Designing a nanobody against a HicB family antitoxin

One aspartate on a helix of the target meets three side chains of the starting nanobody at once: a tryptophan, an arginine and a tyrosine. The target is a type II toxin-antitoxin system HicB family antitoxin from Oscillatoriophycideae. Every structure and change in binding described here comes from computation, not measurement.

The target: MKNMMEYKGYFASVSYSDEDNIFYGKVEYIRSLISFEGNDVTSLRLNFQEAVDDYITMCEEKGIEPEKSFEGSFKVKTDK

The starting binder: EVQLVESGGGLVQAGGSLRLSCVASGIDIDYAWLAWYRQPPGNERDWVATIRNGYKIHADSVKGRFTVSRDNAKNTLYLQMNSLEPEDTATYYCWDKDSNIWGQGTLVTVSS

Backbone model:
């Protein structure tokens, strides 16, 4: 059983902080640190997906290959 | 108009810490897509960290040592730099993606 969100081949852990009353998570199986938070599951998932999209976009703008998740499949999209 | 002003750079010994600030005007930092970049002497500008509402991204080279954050009340972006190494020597810039405006930079020198 897995308690991870998946988006574009990236996997993210999900946790809850009772002290801060917030959900949080990070992308697993890559070396870069992509972290996100949300007040509910819907916003947490959206922020995870947007963070992944921004990471990929930034890599493409800089001409570098986005890190591949070494636990899942991942597809690199090359725009014109 | 968007304006970004960095401060907090200086000379620090290896292993030390430093906090950089980037004061923004003309944008609401709570909703902006902001980043820290650095340019080592004689080298290209290099991405360090990104912050946006709801998430942060740190480059592999700085994760665990550097933390990007913001204070919405002061409309200020921060970069907390710990465990500094000589390789971190660079001029540090903040950048707003939507306006493509850069700050003027603040120099960080890490001596061994």
């Amino acid at each position: 059983m897995k308690n991870m969100m998946e988006y574009k081949g990236y996997f993210a852990s999900v946790s809850y902080s009772d002290e801060d009353n917030i959900f949080y998570g990070k992308v697993e199986y890559i070396r870069s640190l992509i972290s996100f938070e949300g007040n509910d599951v819907t916003s947490l998932r959206l922020n995870f997906q947007e963070a992944v999209d921004d990471y990929i976009t930034m890599c493409e703008e800089k001409g570098i290959e986005p890190e591949k998740s070494f636990e899942g499949s991942f597809k690199v999209k090359t725009d014109k | 108009e968007v304006q970004l002003v960095e401060s907090g750079g200086g000379l620090v010994q290896a292993g030390g810490s430093l906090r950089l600030s980037c004061v923004a005007s003309g944008i609401d930092i709570d909703y902006a897509w902001l980043a820290w970049y650095r340019q080592p002497p004689g080298n290209e500008r290099d991405w360090v960290a990104t912050i946006r509402n709801g998430y942060k991204i740190h480059a592999d080279s700085v994760k665990g040592r550097f933390t990007v954050s913001r204070d919405n009340a002061k409309n200020t972006l921060y970069l907390q730099m710990n465990s500094l190494e000589p390789e971190d020597t660079a001029t540090y810039y903040c950048w707003d993606k939507d306006s493509n405006i850069w700050g003027q930079g603040t120099l960080v020198t890490v001596s061994s």

Numbering is sequential along each chain and follows no antibody scheme. That aspartate is the target's Asp54, which shares its helix with Glu50 and Met58. Next to the helix, the target's strand from Leu33 to Glu37 pairs with the backbone of the binder's CDR2.

Does binding survive glutamine in place of the binder's Gly54, whose backbone hydrogen-bonds to that of target Glu37? Yes, it is predicted to stay about level. Glutamine keeps the bond and reaches target Asn47, while binder Trp33 meets target Thr57 and binder Asn53 bonds to target Glu50. These additions apparently count for little, and glycine stays.

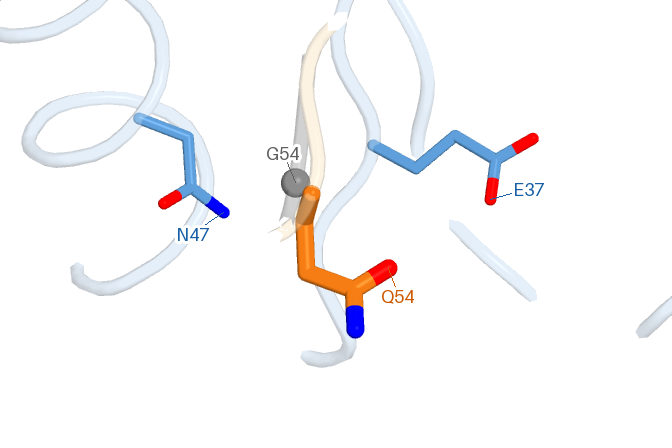
Glutamine in place of Gly54 near target Glu37 and Asn47, with the old side chain gray, the new one orange and target residues blue. Each close-up shows one of several predicted models, with close polar atoms joined by dashes; a bond that most other predictions lack is treated as absent in the text.

The binder's Tyr55 lies against target Phe36, Glu50, Ala51 and Asp54, hydrogen-bonding to the last. Assume leucine takes its place: is binding predicted to drop? Yes, steeply, and no reliable bound arrangement emerges. Leucine's greasy, forked side chain may suit this partly acidic spot poorly.

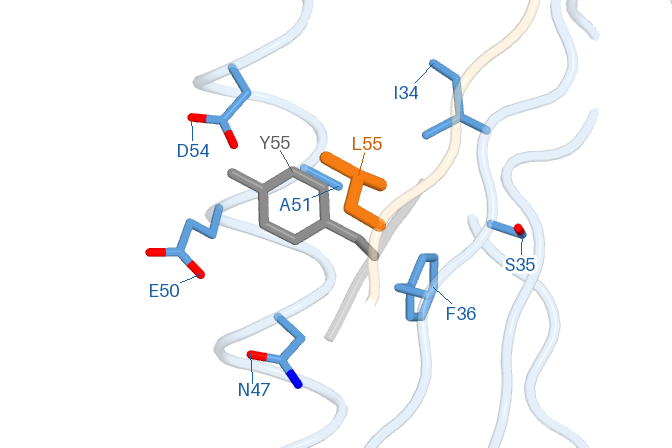
Leucine in place of Tyr55, with target Phe36, Glu50, Ala51 and Asp54.

Now take arginine in place of the binder's His58, which touches target Leu33 and pairs with its backbone, plus glutamine in place of Lys97 in CDR3, which forms a salt bridge with target Glu61. Keep, cut, or indifferent? Cut, since predicted binding worsens. The complex is uncertain, and although losing the bridge could matter, either substitution may be responsible.

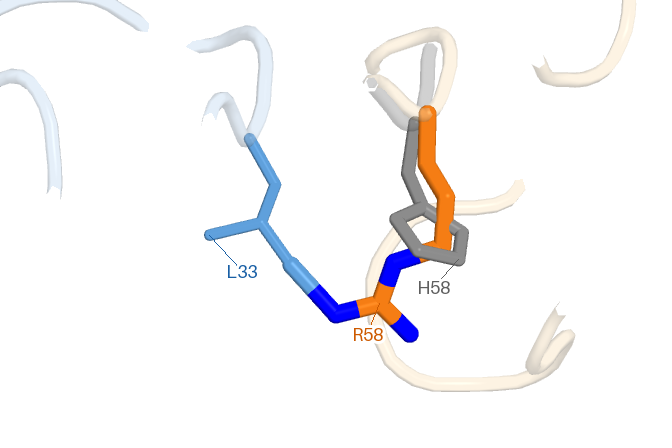
Arginine in place of His58, beside target Leu33.

If isoleucine in place of the binder's Gly54, the backbone partner of target Glu37, were the only difference, would binding remain the same? No, it is predicted to fall sharply, with no dependable placement on the target. Unlike glutamine, isoleucine branches right beside the backbone, which may strain this part of CDR2.

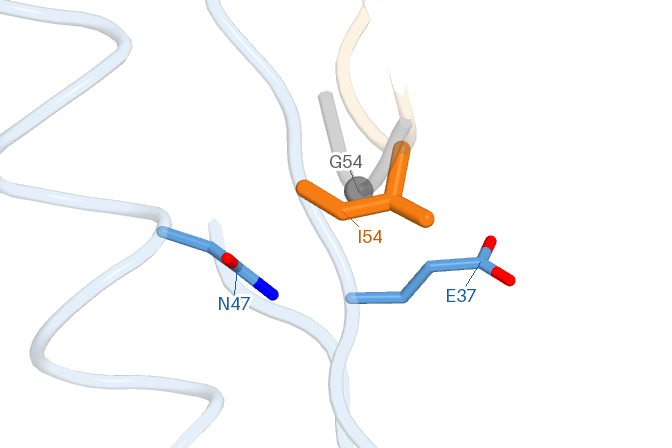
Isoleucine in place of Gly54, near target Glu37 and Asn47.

The binder's Thr50 only grazes target Met58, while its Tyr55 spans target Phe36 and the helix. Does a variant with tryptophan in place of Thr50 and arginine in place of Tyr55 gain or lose affinity? Neither: predicted affinity is roughly conserved, and the starting design stands. Tryptophan rests on target Tyr55 and Met58, and arginine forms salt bridges with target Glu50 and Asp54. A gain from one substitution could be hiding a loss from the other.

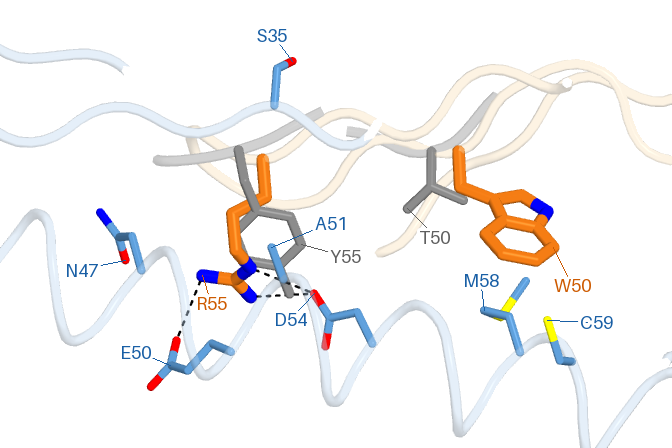
Tryptophan in place of Thr50 and arginine in place of Tyr55, with target Glu50, Asp54 and Met58.

The binder's Trp33, in CDR1, leans on target Asp54, and its Gly54 pairs with target Glu37. Is binding better with leucine in place of Trp33 and tyrosine in place of Gly54, or not? Better, by prediction, and both enter the best design so far. The old contacts persist, tyrosine reaches target Asn47, and binder Arg52 settles against target Glu50. The added packing may help, but neither substitution can be credited alone.

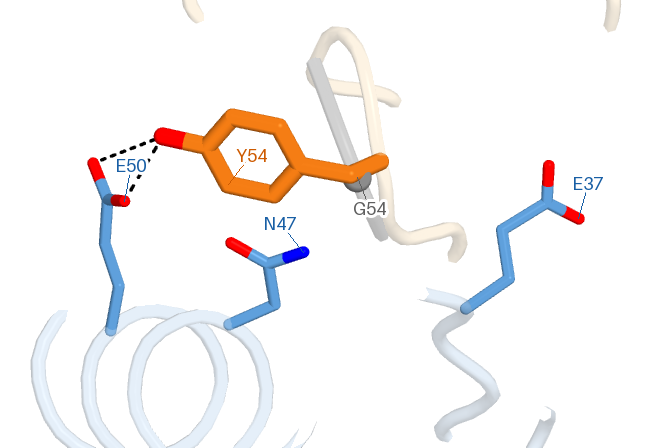
Tyrosine in place of Gly54, with target Glu37, Asn47 and Glu50.

Does binding come through intact with valine in place of the binder's Ile57, which nestles against target Ile34 and Tyr55? No, it is predicted to weaken greatly. Valine is just one carbon smaller, and without a trustworthy complex the contacts cannot explain so large a loss.

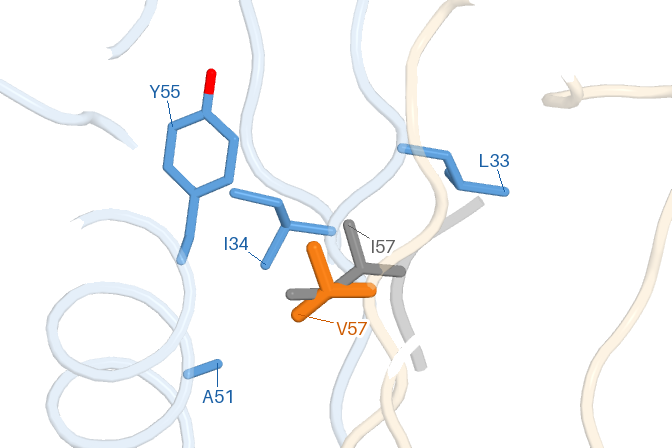
Valine in place of Ile57, near target Ile34 and Tyr55.

Assume asparagine in place of the binder's Leu33, which touches target Asp54, and aspartate in place of its Tyr55, which hydrogen-bonds to that same residue. Is binding predicted to drop? Yes, by a wide margin, leaving the binder's position unresolved. Target Glu50 and Asp54 could repel the new aspartate, though losing the leucine may also hurt.

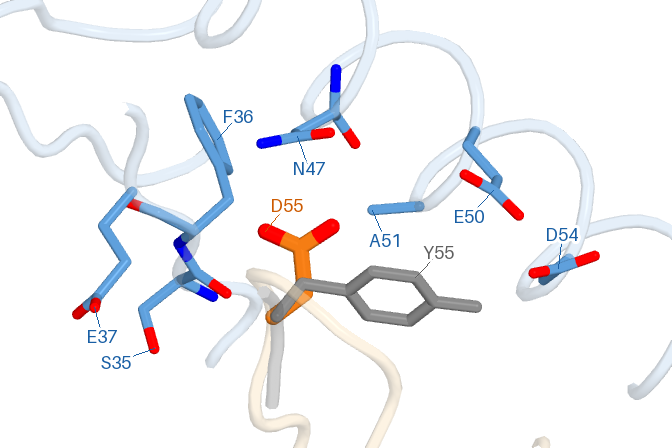
Aspartate in place of Tyr55, laid onto the earlier design's pose, near target Phe36, Glu50 and Asp54.

What is the call on serine in place of the binder's Ile57, the neighbor of target Ile34 and Tyr55: keep, cut, or indifferent? Indifferent, as computed binding is about flat, so isoleucine stays. Serine retains only the contact with target Ile34. Since it is smaller than valine, lost bulk alone is an unlikely explanation for valine's result.

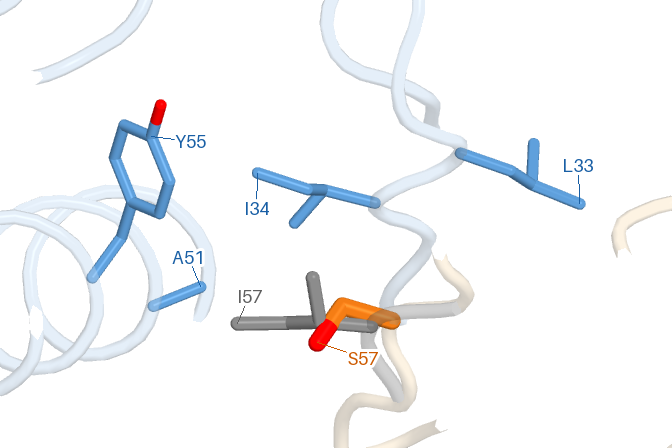
Serine in place of Ile57, near target Ile34 and Tyr55.

The binder's Tyr55 still covers target Phe36, Glu50, Ala51 and Asp54. With serine in its place and nothing else altered, would binding remain the same? No, it is predicted to increase, and serine is carried forward. It touches only target Phe36, but binder Tyr54 now lies against target Glu37 and binder Ile57 against target Asp54. A small, neutral, polar residue may let its neighbors settle in a way leucine does not.

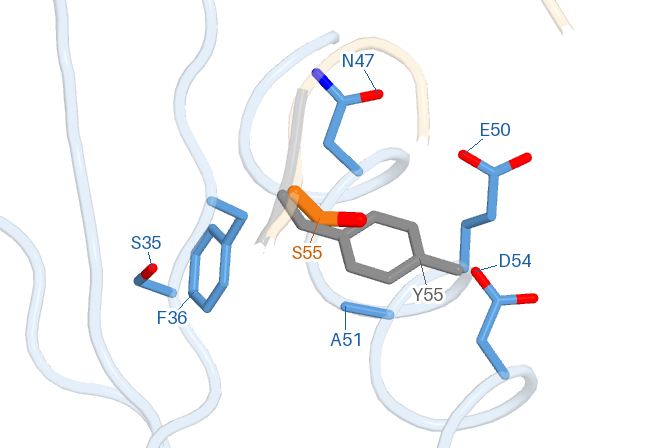
Serine in place of Tyr55, with target Phe36, Glu50, Ala51 and Asp54.

The binder's Arg52 forms salt bridges with target Glu50 and Asp54. Does histidine in its place gain or lose affinity? Neither, to judge by the prediction, and arginine remains. Histidine touches both acids and hydrogen-bonds to Asp54, while binder Asn53 bonds to target Glu50 and binder Ser55 meets target Ala51. Together these may compensate for the bridges.

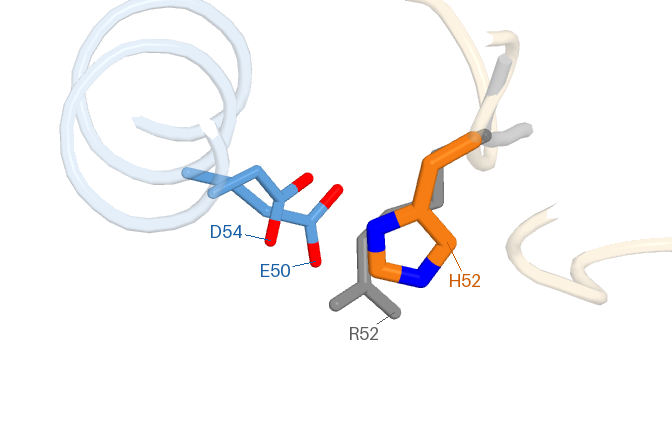
Histidine in place of Arg52, with target Glu50 and Asp54.

Is binding better with histidine in place of the binder's Leu33, which sits against target Asp54, or not? It is predicted to be much worse. No convincing complex emerges, so a poor fit for the rigid, polar ring is only a guess.

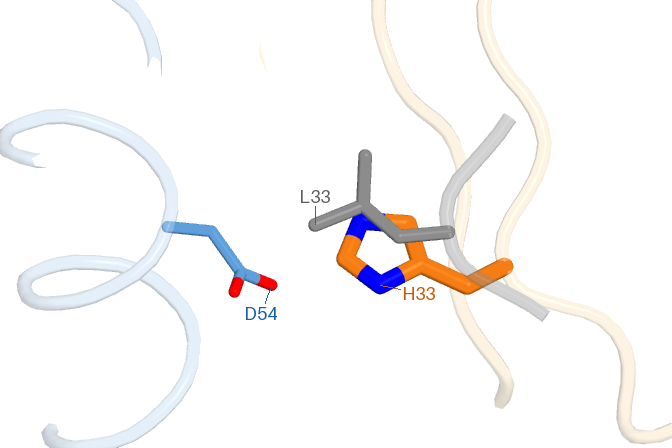
Histidine in place of the binder's Leu33, beside target Asp54.

Does binding survive valine in place of the binder's Thr50, which at this stage makes no consistent target contact? Yes, and it is predicted to improve greatly, so valine joins the best design so far. Valine presses on target Met58, and binder Tyr37 shifts there from target Lys62. Binder Trp47 hydrogen-bonds to that methionine's backbone, and binder Asp46 meets the lysine. Trading a hydroxyl for a methyl probably gives the methionine a more continuous nonpolar seat.

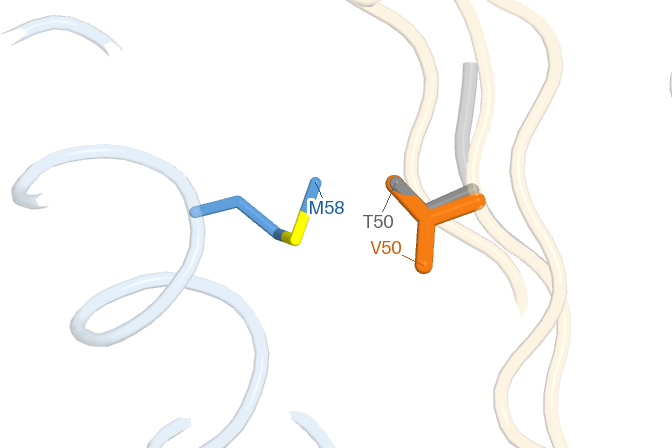
Valine in place of Thr50, beside target Met58.

Assume lysine in place of the binder's Leu33, again facing target Asp54. Is binding predicted to drop? Yes, heavily, even though lysine forms a salt bridge with Asp54 and binder Asp60 gains another with target Arg31. Target Met58 loses its hydrogen bond from binder Trp47 and its contact with binder Trp95, which suggests that the fit around the methionine outweighs the new charge pairs.

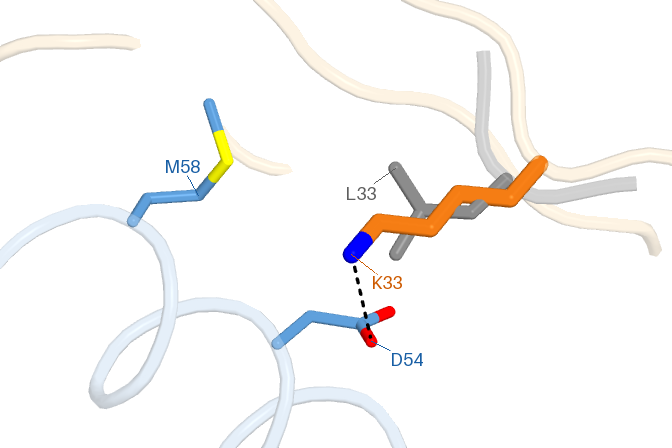
Lysine in place of the binder's Leu33, with target Asp54 and Met58.

Consider tyrosine in place of the binder's Leu33, which contacts target Asp54, with valine in place of its Ile57, which contacts target Ile34, Asp54 and Tyr55. Keep, cut, or indifferent? Cut: modelled binding is far worse, and the geometry is unsettled. Valine was costly by itself earlier, so tyrosine's share is unknown.

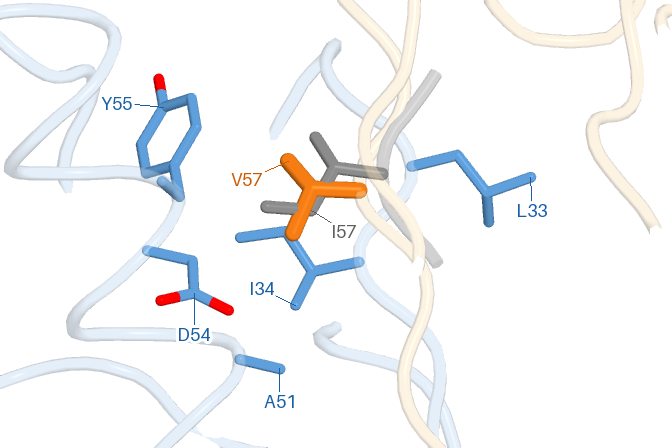
Valine in place of Ile57, with target Ile34, Asp54 and Tyr55.

The binder's Asn53 has no lasting contact with the target. If aspartate in its place were the only difference, would binding remain the same? Yes, the prediction hardly moves, and asparagine stays. Aspartate finds no steady partner either, so its charge presumably stays clear of the target's acids.

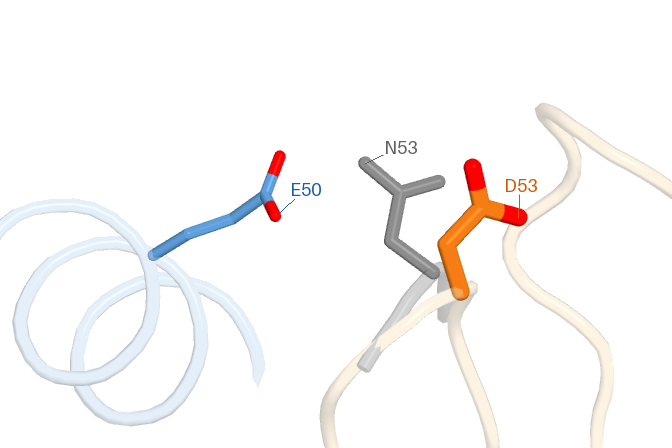
Aspartate in place of Asn53, with target Glu50.

With Val50 now in the binder, does histidine in place of its Arg52, still bridging target Glu50 and Asp54, gain or lose affinity? Neither: expected affinity is about the same, and arginine is retained. Histidine again hydrogen-bonds to target Asp54, and binder Asn53 to target Glu50, suggesting that hydrogen bonds can stand in for charge pairing here.

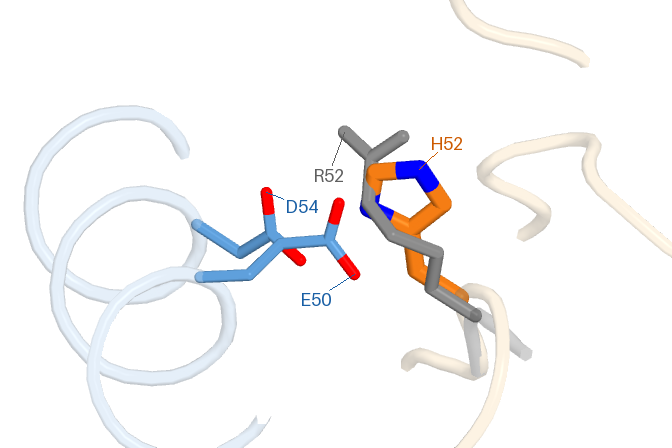
Histidine in place of Arg52, beside target Glu50 and Asp54.

The best design overall carries Leu33, Val50, Tyr54 and Ser55. It is predicted to bind far better than the start, through a confidently modelled interface.

Its sequence: EVQLVESGGGLVQAGGSLRLSCVASGIDIDYALLAWYRQPPGNERDWVAVIRNYSKIHADSVKGRFTVSRDNAKNTLYLQMNSLEPEDTATYYCWDKDSNIWGQGTLVTVSS

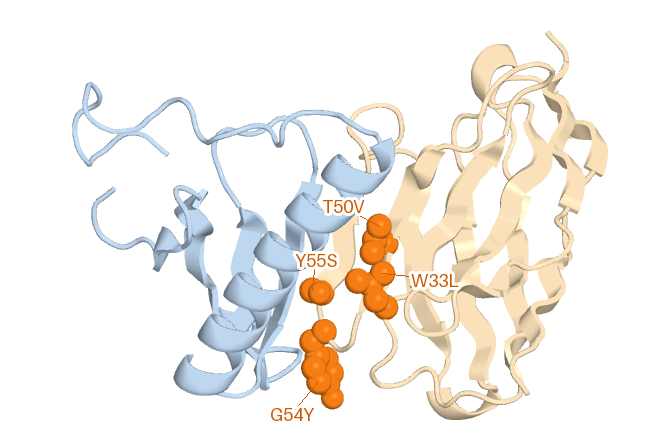
The final complex, with the target pale blue, the binder pale orange and side chains that differ from the start as orange spheres.

So what does this target want? The predictions favor a binder whose residues 54, 56 and 58 pair their backbones with target Glu37, Ser35 and Leu33, and whose Val50, Tyr37, Trp47 and Trp95 give target Met58 nonpolar surroundings. Facing target Glu50 and Asp54, they favor arginine or histidine at binder position 52, with a small serine at 55. They also favor leucine at binder position 33 and tyrosine at 54, a gain seen only as a pair, and accept isoleucine or serine at 57.

In the binder, the predictions argue against histidine or lysine at 33, isoleucine at 54, leucine at 55 and valine at 57, and more tentatively against aspartate at 55. They give no reason to add a salt bridge at the expense of the fit around target Met58.